The target is a phage protein from Enterobacterales, or possibly one domain of it.

Target sequence: MARRQKKNAPSIVATITGKITVFPKRIKCQTGKVMAVATMQAQSDKRSDYPLRVVGFDEMALSVMLLQKDQVITVTGKASYWQGYQLAVSSIAQ

Starting minibinder, 66 residues: DNEYPTYPYKSSKEAMKRLKPGYAAILVRDKNGNRAAQYVPKSELDEIVAEFEGSPKYEVVEVLEN

A model of the two together, with the target as the first chain:
Amino acid sequence: MARRQKKNAPSIVATITGKITVFPKRIKCQTGKVMAVATMQAQSDKRSDYPLRVVGFDEMALSVMLLQKDQVITVTGKASYWQGYQLAVSSIAQ
Amino acid sequence: DNEYPTYPYKSSKEAMKRLKPGYAAILVRDKNGNRAAQYVPKSELDEIVAEFEGSPKYEVVEVLEN
């Protein structure tokens, strides 16, 4: 159990499974990078499922844009906390 | 605004119903058969189409306007 991930550096990698609950959106970045965001209801062994922002950049953003509501996926990426939990994904398993 | 919505679609007719003035819909499909329509301002259409076309994982099936 990694109960201390919230206090660790943003480089913590997590693998999370859950159901997509919000249709993806492309986000216009000031940097010109391609960015997309979807929301999943992330599964938890110990507590109620929780909302997790799934964030993709560049090639991963295109993959995030094609996720569909109610789709169950497994994502791996760098975890962080900013107004809730989020994951900058490096891979998506469908 | 700075957020461009993406929705699944079953047909181009369905995707056209969501199309607003000043926007275009980019209908894409991945290798798994997932289909989505991304709604973008017409002024950015060529740039965003090029992003999808530059990726070997996705196919632009159709572009809808008006």

All structures and binding outcomes described here are computed predictions, not assay results.

The site on the target combines helical residues (E59, L62, S63, M65, L66), strand residues (P24, R26, K28, V34) and the loop residues F23 and Q68. The starting binder, our first running best, lays its N-terminal segment along target residues 23 to 28, while its F52 and Y58 rest against the target's helical surface.

In trial 1, grafting N34Q+A36T+F52Y onto the running best greatly improves its predicted grip on the target. Binder Y52 lies against target L62 as F52 did, while T36 only grazes target L66 and Q34 has no lasting contact. The pose shifts, bringing binder Y4 onto target M65 and binder T6 onto target L66. This new packing may explain the gain, though no single substitution can be credited. All three are carried forward.

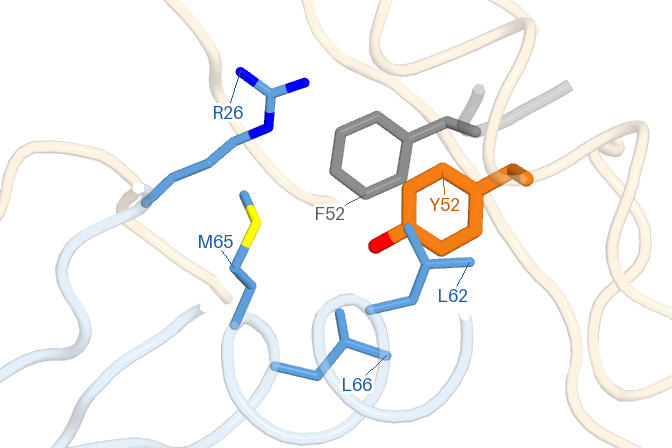
F52Y, with the old side chain gray, the new one orange, and target R26, L62, M65 and L66 blue. Each close-up shows one of several predicted models, with close polar atoms joined by dashes; only those that persist from model to model count as bonds in the text.

Should Y52Q+Y58F be adopted in trial 2, the target is expected to be held far more weakly. Both tyrosines contact target L62, and binder Y58 also touches target L66 and hydrogen-bonds to target S63. The variant cannot be placed reliably, so blaming the lost ring or hydroxyl remains an inference. The pair is discarded.

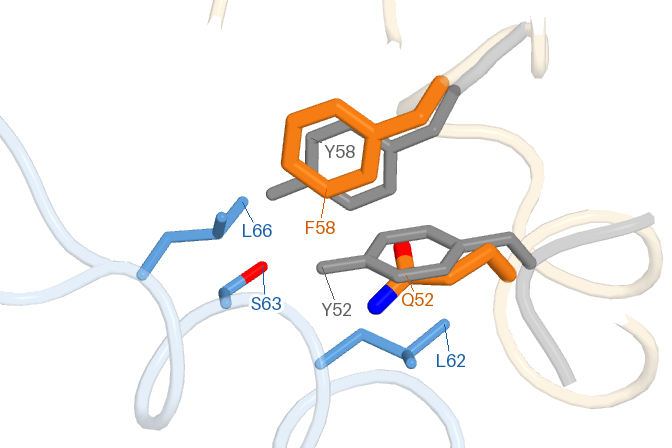
Y52Q+Y58F laid onto the earlier pose, beside target L62, S63 and L66.

For T6A+P56K, in trial 3, predicted binding is higher. Binder A6 keeps threonine's contact with target L66 but gives up its hydrogen bonding to target Q68. Binder K56 replaces proline's packing against target E59 with a backbone hydrogen bond. Binder Y4 also gains a backbone pairing with target P24, perhaps because the smaller alanine lets the segment settle. This design becomes the running best.

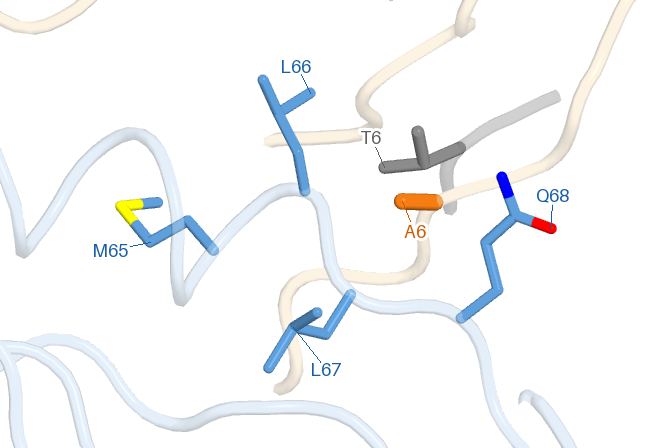
T6A beside target M65, L66, L67 and Q68.

In trial 4, introducing Y7F+E44Q leaves the modelled grip about the same. Binder F7 still meets target F23, while Q44 loses glutamate's salt bridge to target R26. Neither the hydroxyl nor that bridge appears essential, but the pair is not retained.

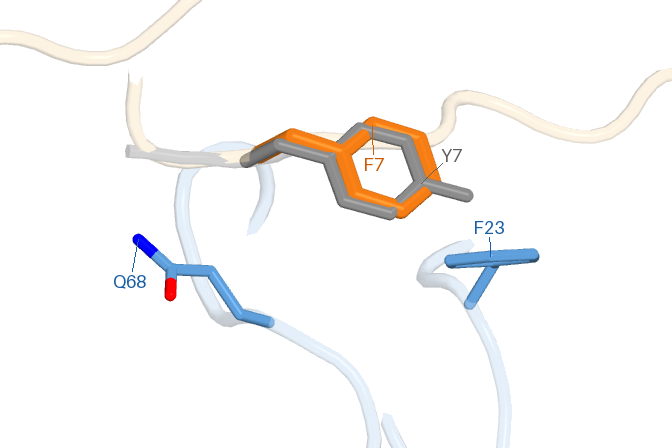
Y7F beside target F23 and Q68.

Should Q38L+K57L be adopted in trial 5, the target is predicted to be held about as tightly. Binder L38 reaches target L66 as well as M65, and binder L57 stays against target E59 without the former backbone hydrogen bond. Added packing may be offset by contacts lost at binder E3 and Y4. The running best stands.

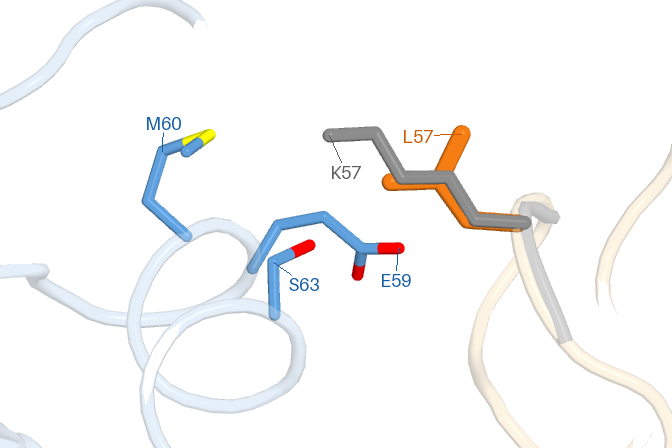
K57L beside target E59, M60 and S63.

For T36R+Q38V, in trial 6, computed binding is lower. Binder R36 adds a hydrogen bond to the backbone of target L66, and binder V38 trades target M65 for L66. Placing a charge beside this nonpolar patch may cost more than the bond returns, and binder Y4 also loses its pairing with target P24. Neither substitution is kept.

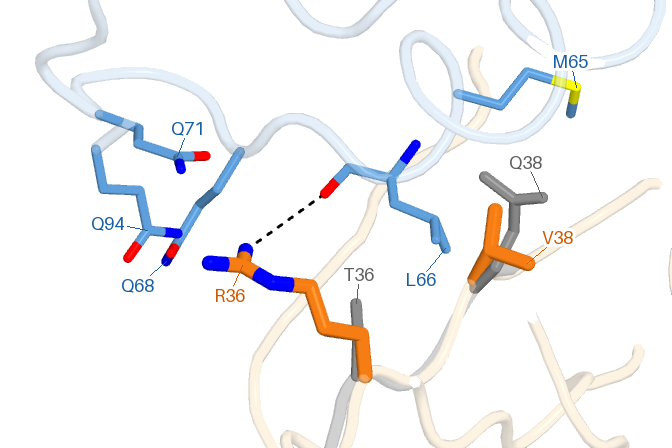
T36R+Q38V beside target M65, L66 and Q68.

In trial 7, grafting E3G+A6T onto the running best greatly loosens its predicted grip. Binder E3 rests on target F23, which G3 merely brushes, while position 6 stays against target L66. Lost packing and glycine's flexibility may unsettle the N-terminal segment, and the bulkier threonine may contribute. The pair is dropped.

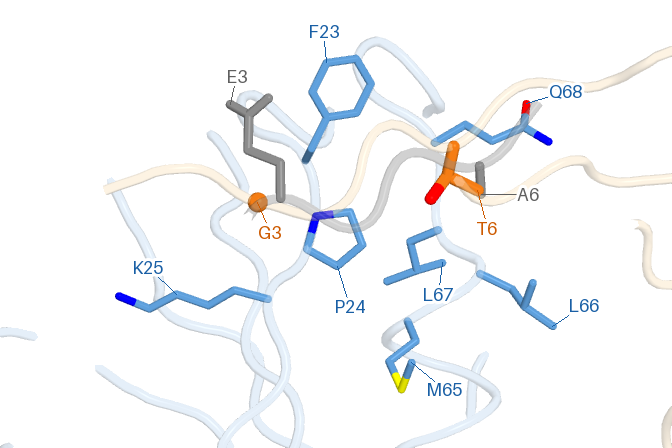
E3G+A6T beside target F23, P24, K25 and L66.

Should Q38R+E47A+K57S be adopted in trial 8, a far weaker hold is expected. Binder A47 cannot make glutamate's salt bridges to target R26 and K28, and binder S57 scarcely reaches target E59. Binder R38 brings a charge against target M65 and L66. Poorer charge matching is a plausible cause, and all three substitutions are rejected.

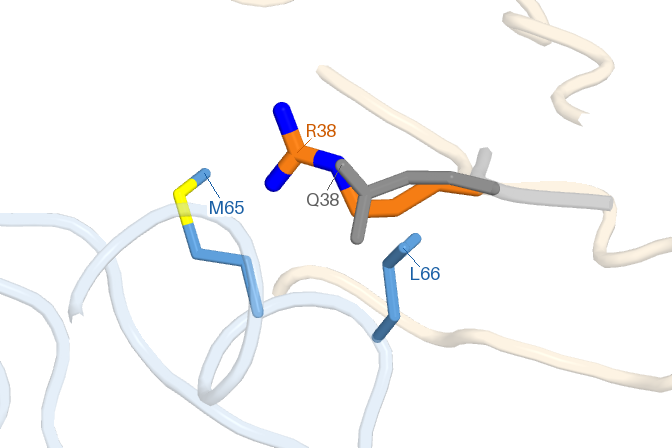
Q38R beside target M65 and L66.

For Y4E+K56Y, in trial 9, predicted binding is much lower. Binder Y4 pairs with the backbone of target P24 and lies against target K25, R26 and M65, while binder K56 hydrogen-bonds to target E59. Neither replacement keeps a stable contact, which suggests that separate parts of the interface weaken together. The running best is unchanged.

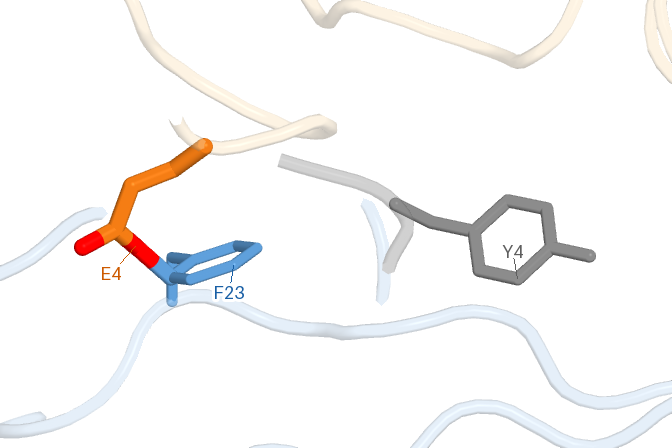
Y4E near target F23, with the old binder laid onto the new pose.

In trial 10, adding A6T+T36V sharply loosens the modelled grip. Both positions still touch target L66, and binder T6 even gains a hydrogen bond to the backbone of target M65, although binder E3 leaves target F23. These contacts do not explain so large a loss. The pair is set aside.

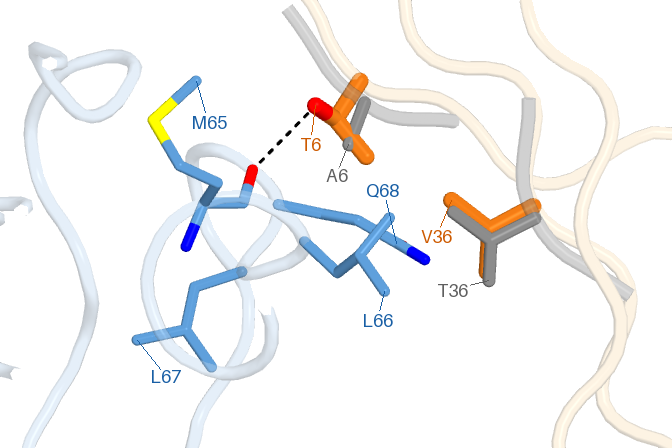
A6T+T36V beside target M65, L66, L67 and Q68.

Should A6S+S55R be adopted in trial 11, the target is predicted to be held more weakly. Binder S6 adds a hydrogen bond to the backbone of target M65. Binder R55 only leans on target E59, losing serine's hydrogen bond without forming a salt bridge. That loss, or a hydroxyl at position 6, may be responsible, and neither change is kept.

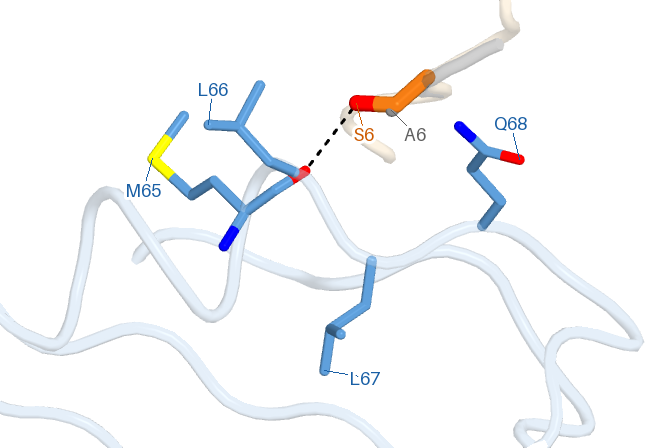
A6S beside target M65, L66, L67 and Q68.

For Q38V+E51Y, in trial 12, computed binding is much lower. Binder V38 again exchanges target M65 for L66. Binder Y51 gains contact with target V34 but forfeits the salt bridge to target R26. The pose shifts, and binder E47 loses its bridge to target K28. Extra packing seems a poor exchange for these charge pairs, and the variant is discarded.

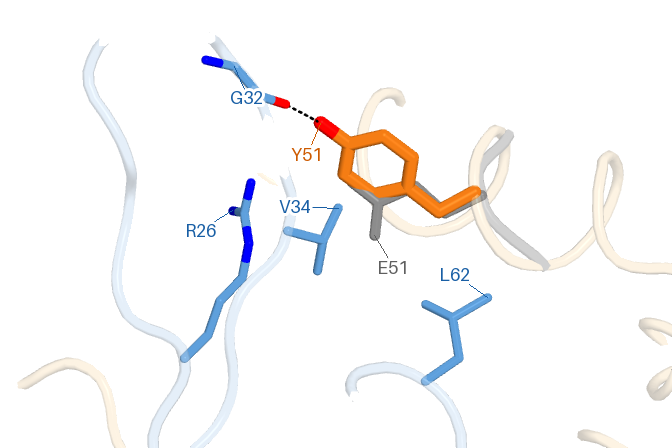
E51Y beside target R26, G32, V34 and L62.

In trial 13, grafting A6T+K57L onto the running best loosens its predicted grip. Binder T6 recovers hydrogen bonding to target Q68, but binder Y4 parts from target P24 and K25, and binder L57 lacks the backbone bond to target E59. Since K57L is tolerated alongside Q38L in trial 5, threonine is the likelier cause, though it is not tested alone. The running best stands.

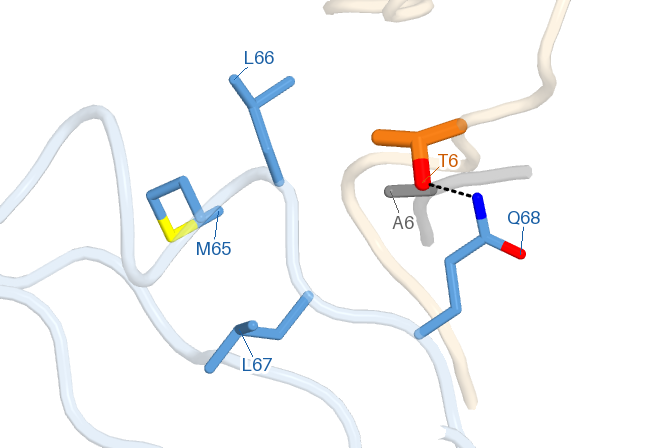
A6T beside target M65, L66, L67 and Q68.

Should Y4H+Y58A be adopted in trial 14, the expected hold will be far weaker. Binder H4 sustains none of tyrosine's contacts, and binder A58 keeps target L66 but loses L62 and S63. Binder A6, V28 and T36 also come off target L66, suggesting that the nonpolar center of the interface opens. The pair is rejected.

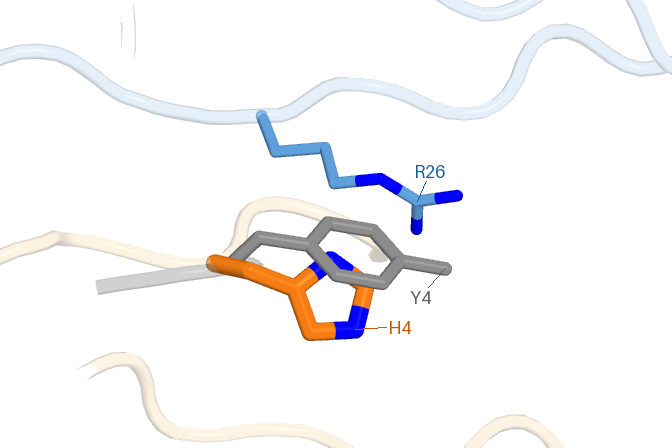
Y4H near target R26, with the old binder laid onto the new pose.

For Y4P+T36F, in trial 15, predicted binding is higher. Binder P4 gives up tyrosine's contacts and settles on target F23. Binder P5 now meets target P24 and M65, and binder A6 gains a backbone hydrogen bond to target Q68. Binder F36 takes threonine's place against target L66. Proline may stiffen the loop and phenylalanine may bury more nonpolar surface, but their contributions cannot be separated. Both are carried forward.

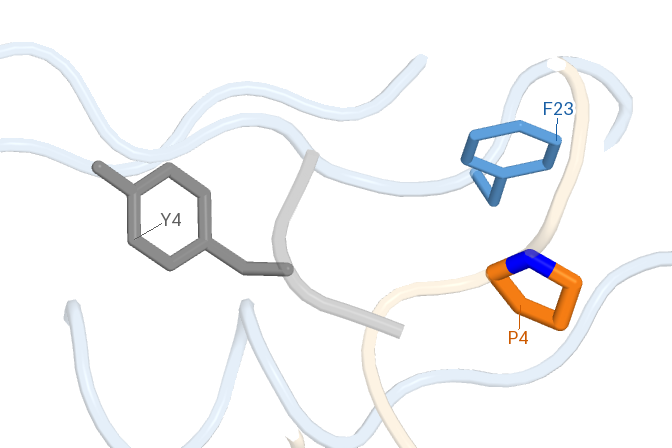
Y4P near target F23, with the old binder laid onto the new pose.

In trial 16, introducing K56Y+Y58E greatly loosens the modelled grip. The binder takes a different pose: its E58 abandons target L62, S63 and L66 for a salt bridge with target R26, and its Y56 leaves target E59 for R26 and K28. A carboxylate probably suits the leucine patch poorly. The pair is discarded.

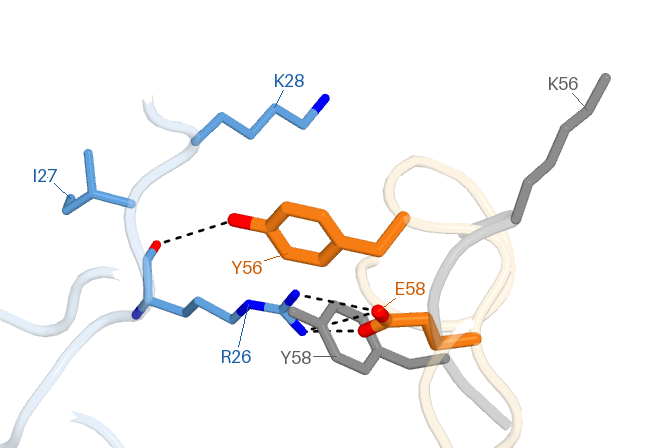
K56Y+Y58E near target R26, I27 and K28, with the old binder laid onto the new pose.

The best design overall comes from trial 15. It carries Y4P+T6A+N34Q+A36F+F52Y+P56K relative to the start, is predicted to bind far better, and has a confidently modelled interface.

Final sequence: DNEPPAYPYKSSKEAMKRLKPGYAAILVRDKNGQRFAQYVPKSELDEIVAEYEGSKKYEVVEVLEN

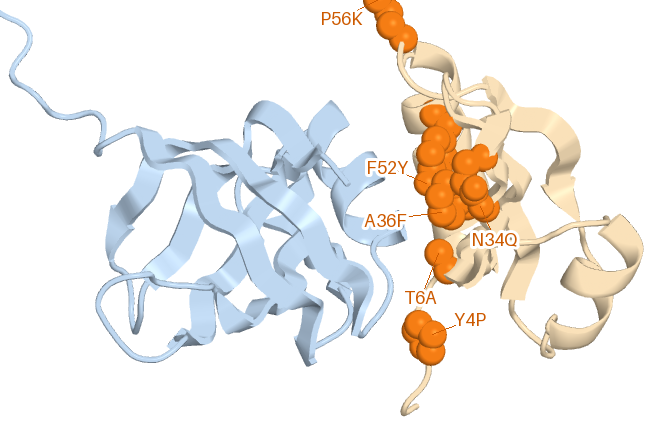
The final complex, with the target pale blue, the binder pale orange, and side chains that differ from the start as orange spheres.

The predictions favor a binder that covers target L62 and L66 with aromatic side chains: tyrosine at 52, phenylalanine at 36, and tyrosine at 58, which also hydrogen-bonds to target S63. They favor glutamates at binder 47 and 51 facing the basic patch of target R26 and K28, whereas the charge at binder 44 seems dispensable. Near the binder's N-terminus, prolines at 4 and 5 cover target F23 and P24, and a small alanine at 6 fits against target L66. Binder S55 and the backbone of K56 supply hydrogen bonds to target E59.

Because substitutions are always tested together, the warnings are inferences. The predictions disfavor threonine or serine at binder 6, arginine at 36 or 38, tyrosine at 56, removal of the acids at 47 or 51, and replacement of Y58. A new hydrogen bond or salt bridge is no guarantee of better predicted binding, particularly when existing packing is lost.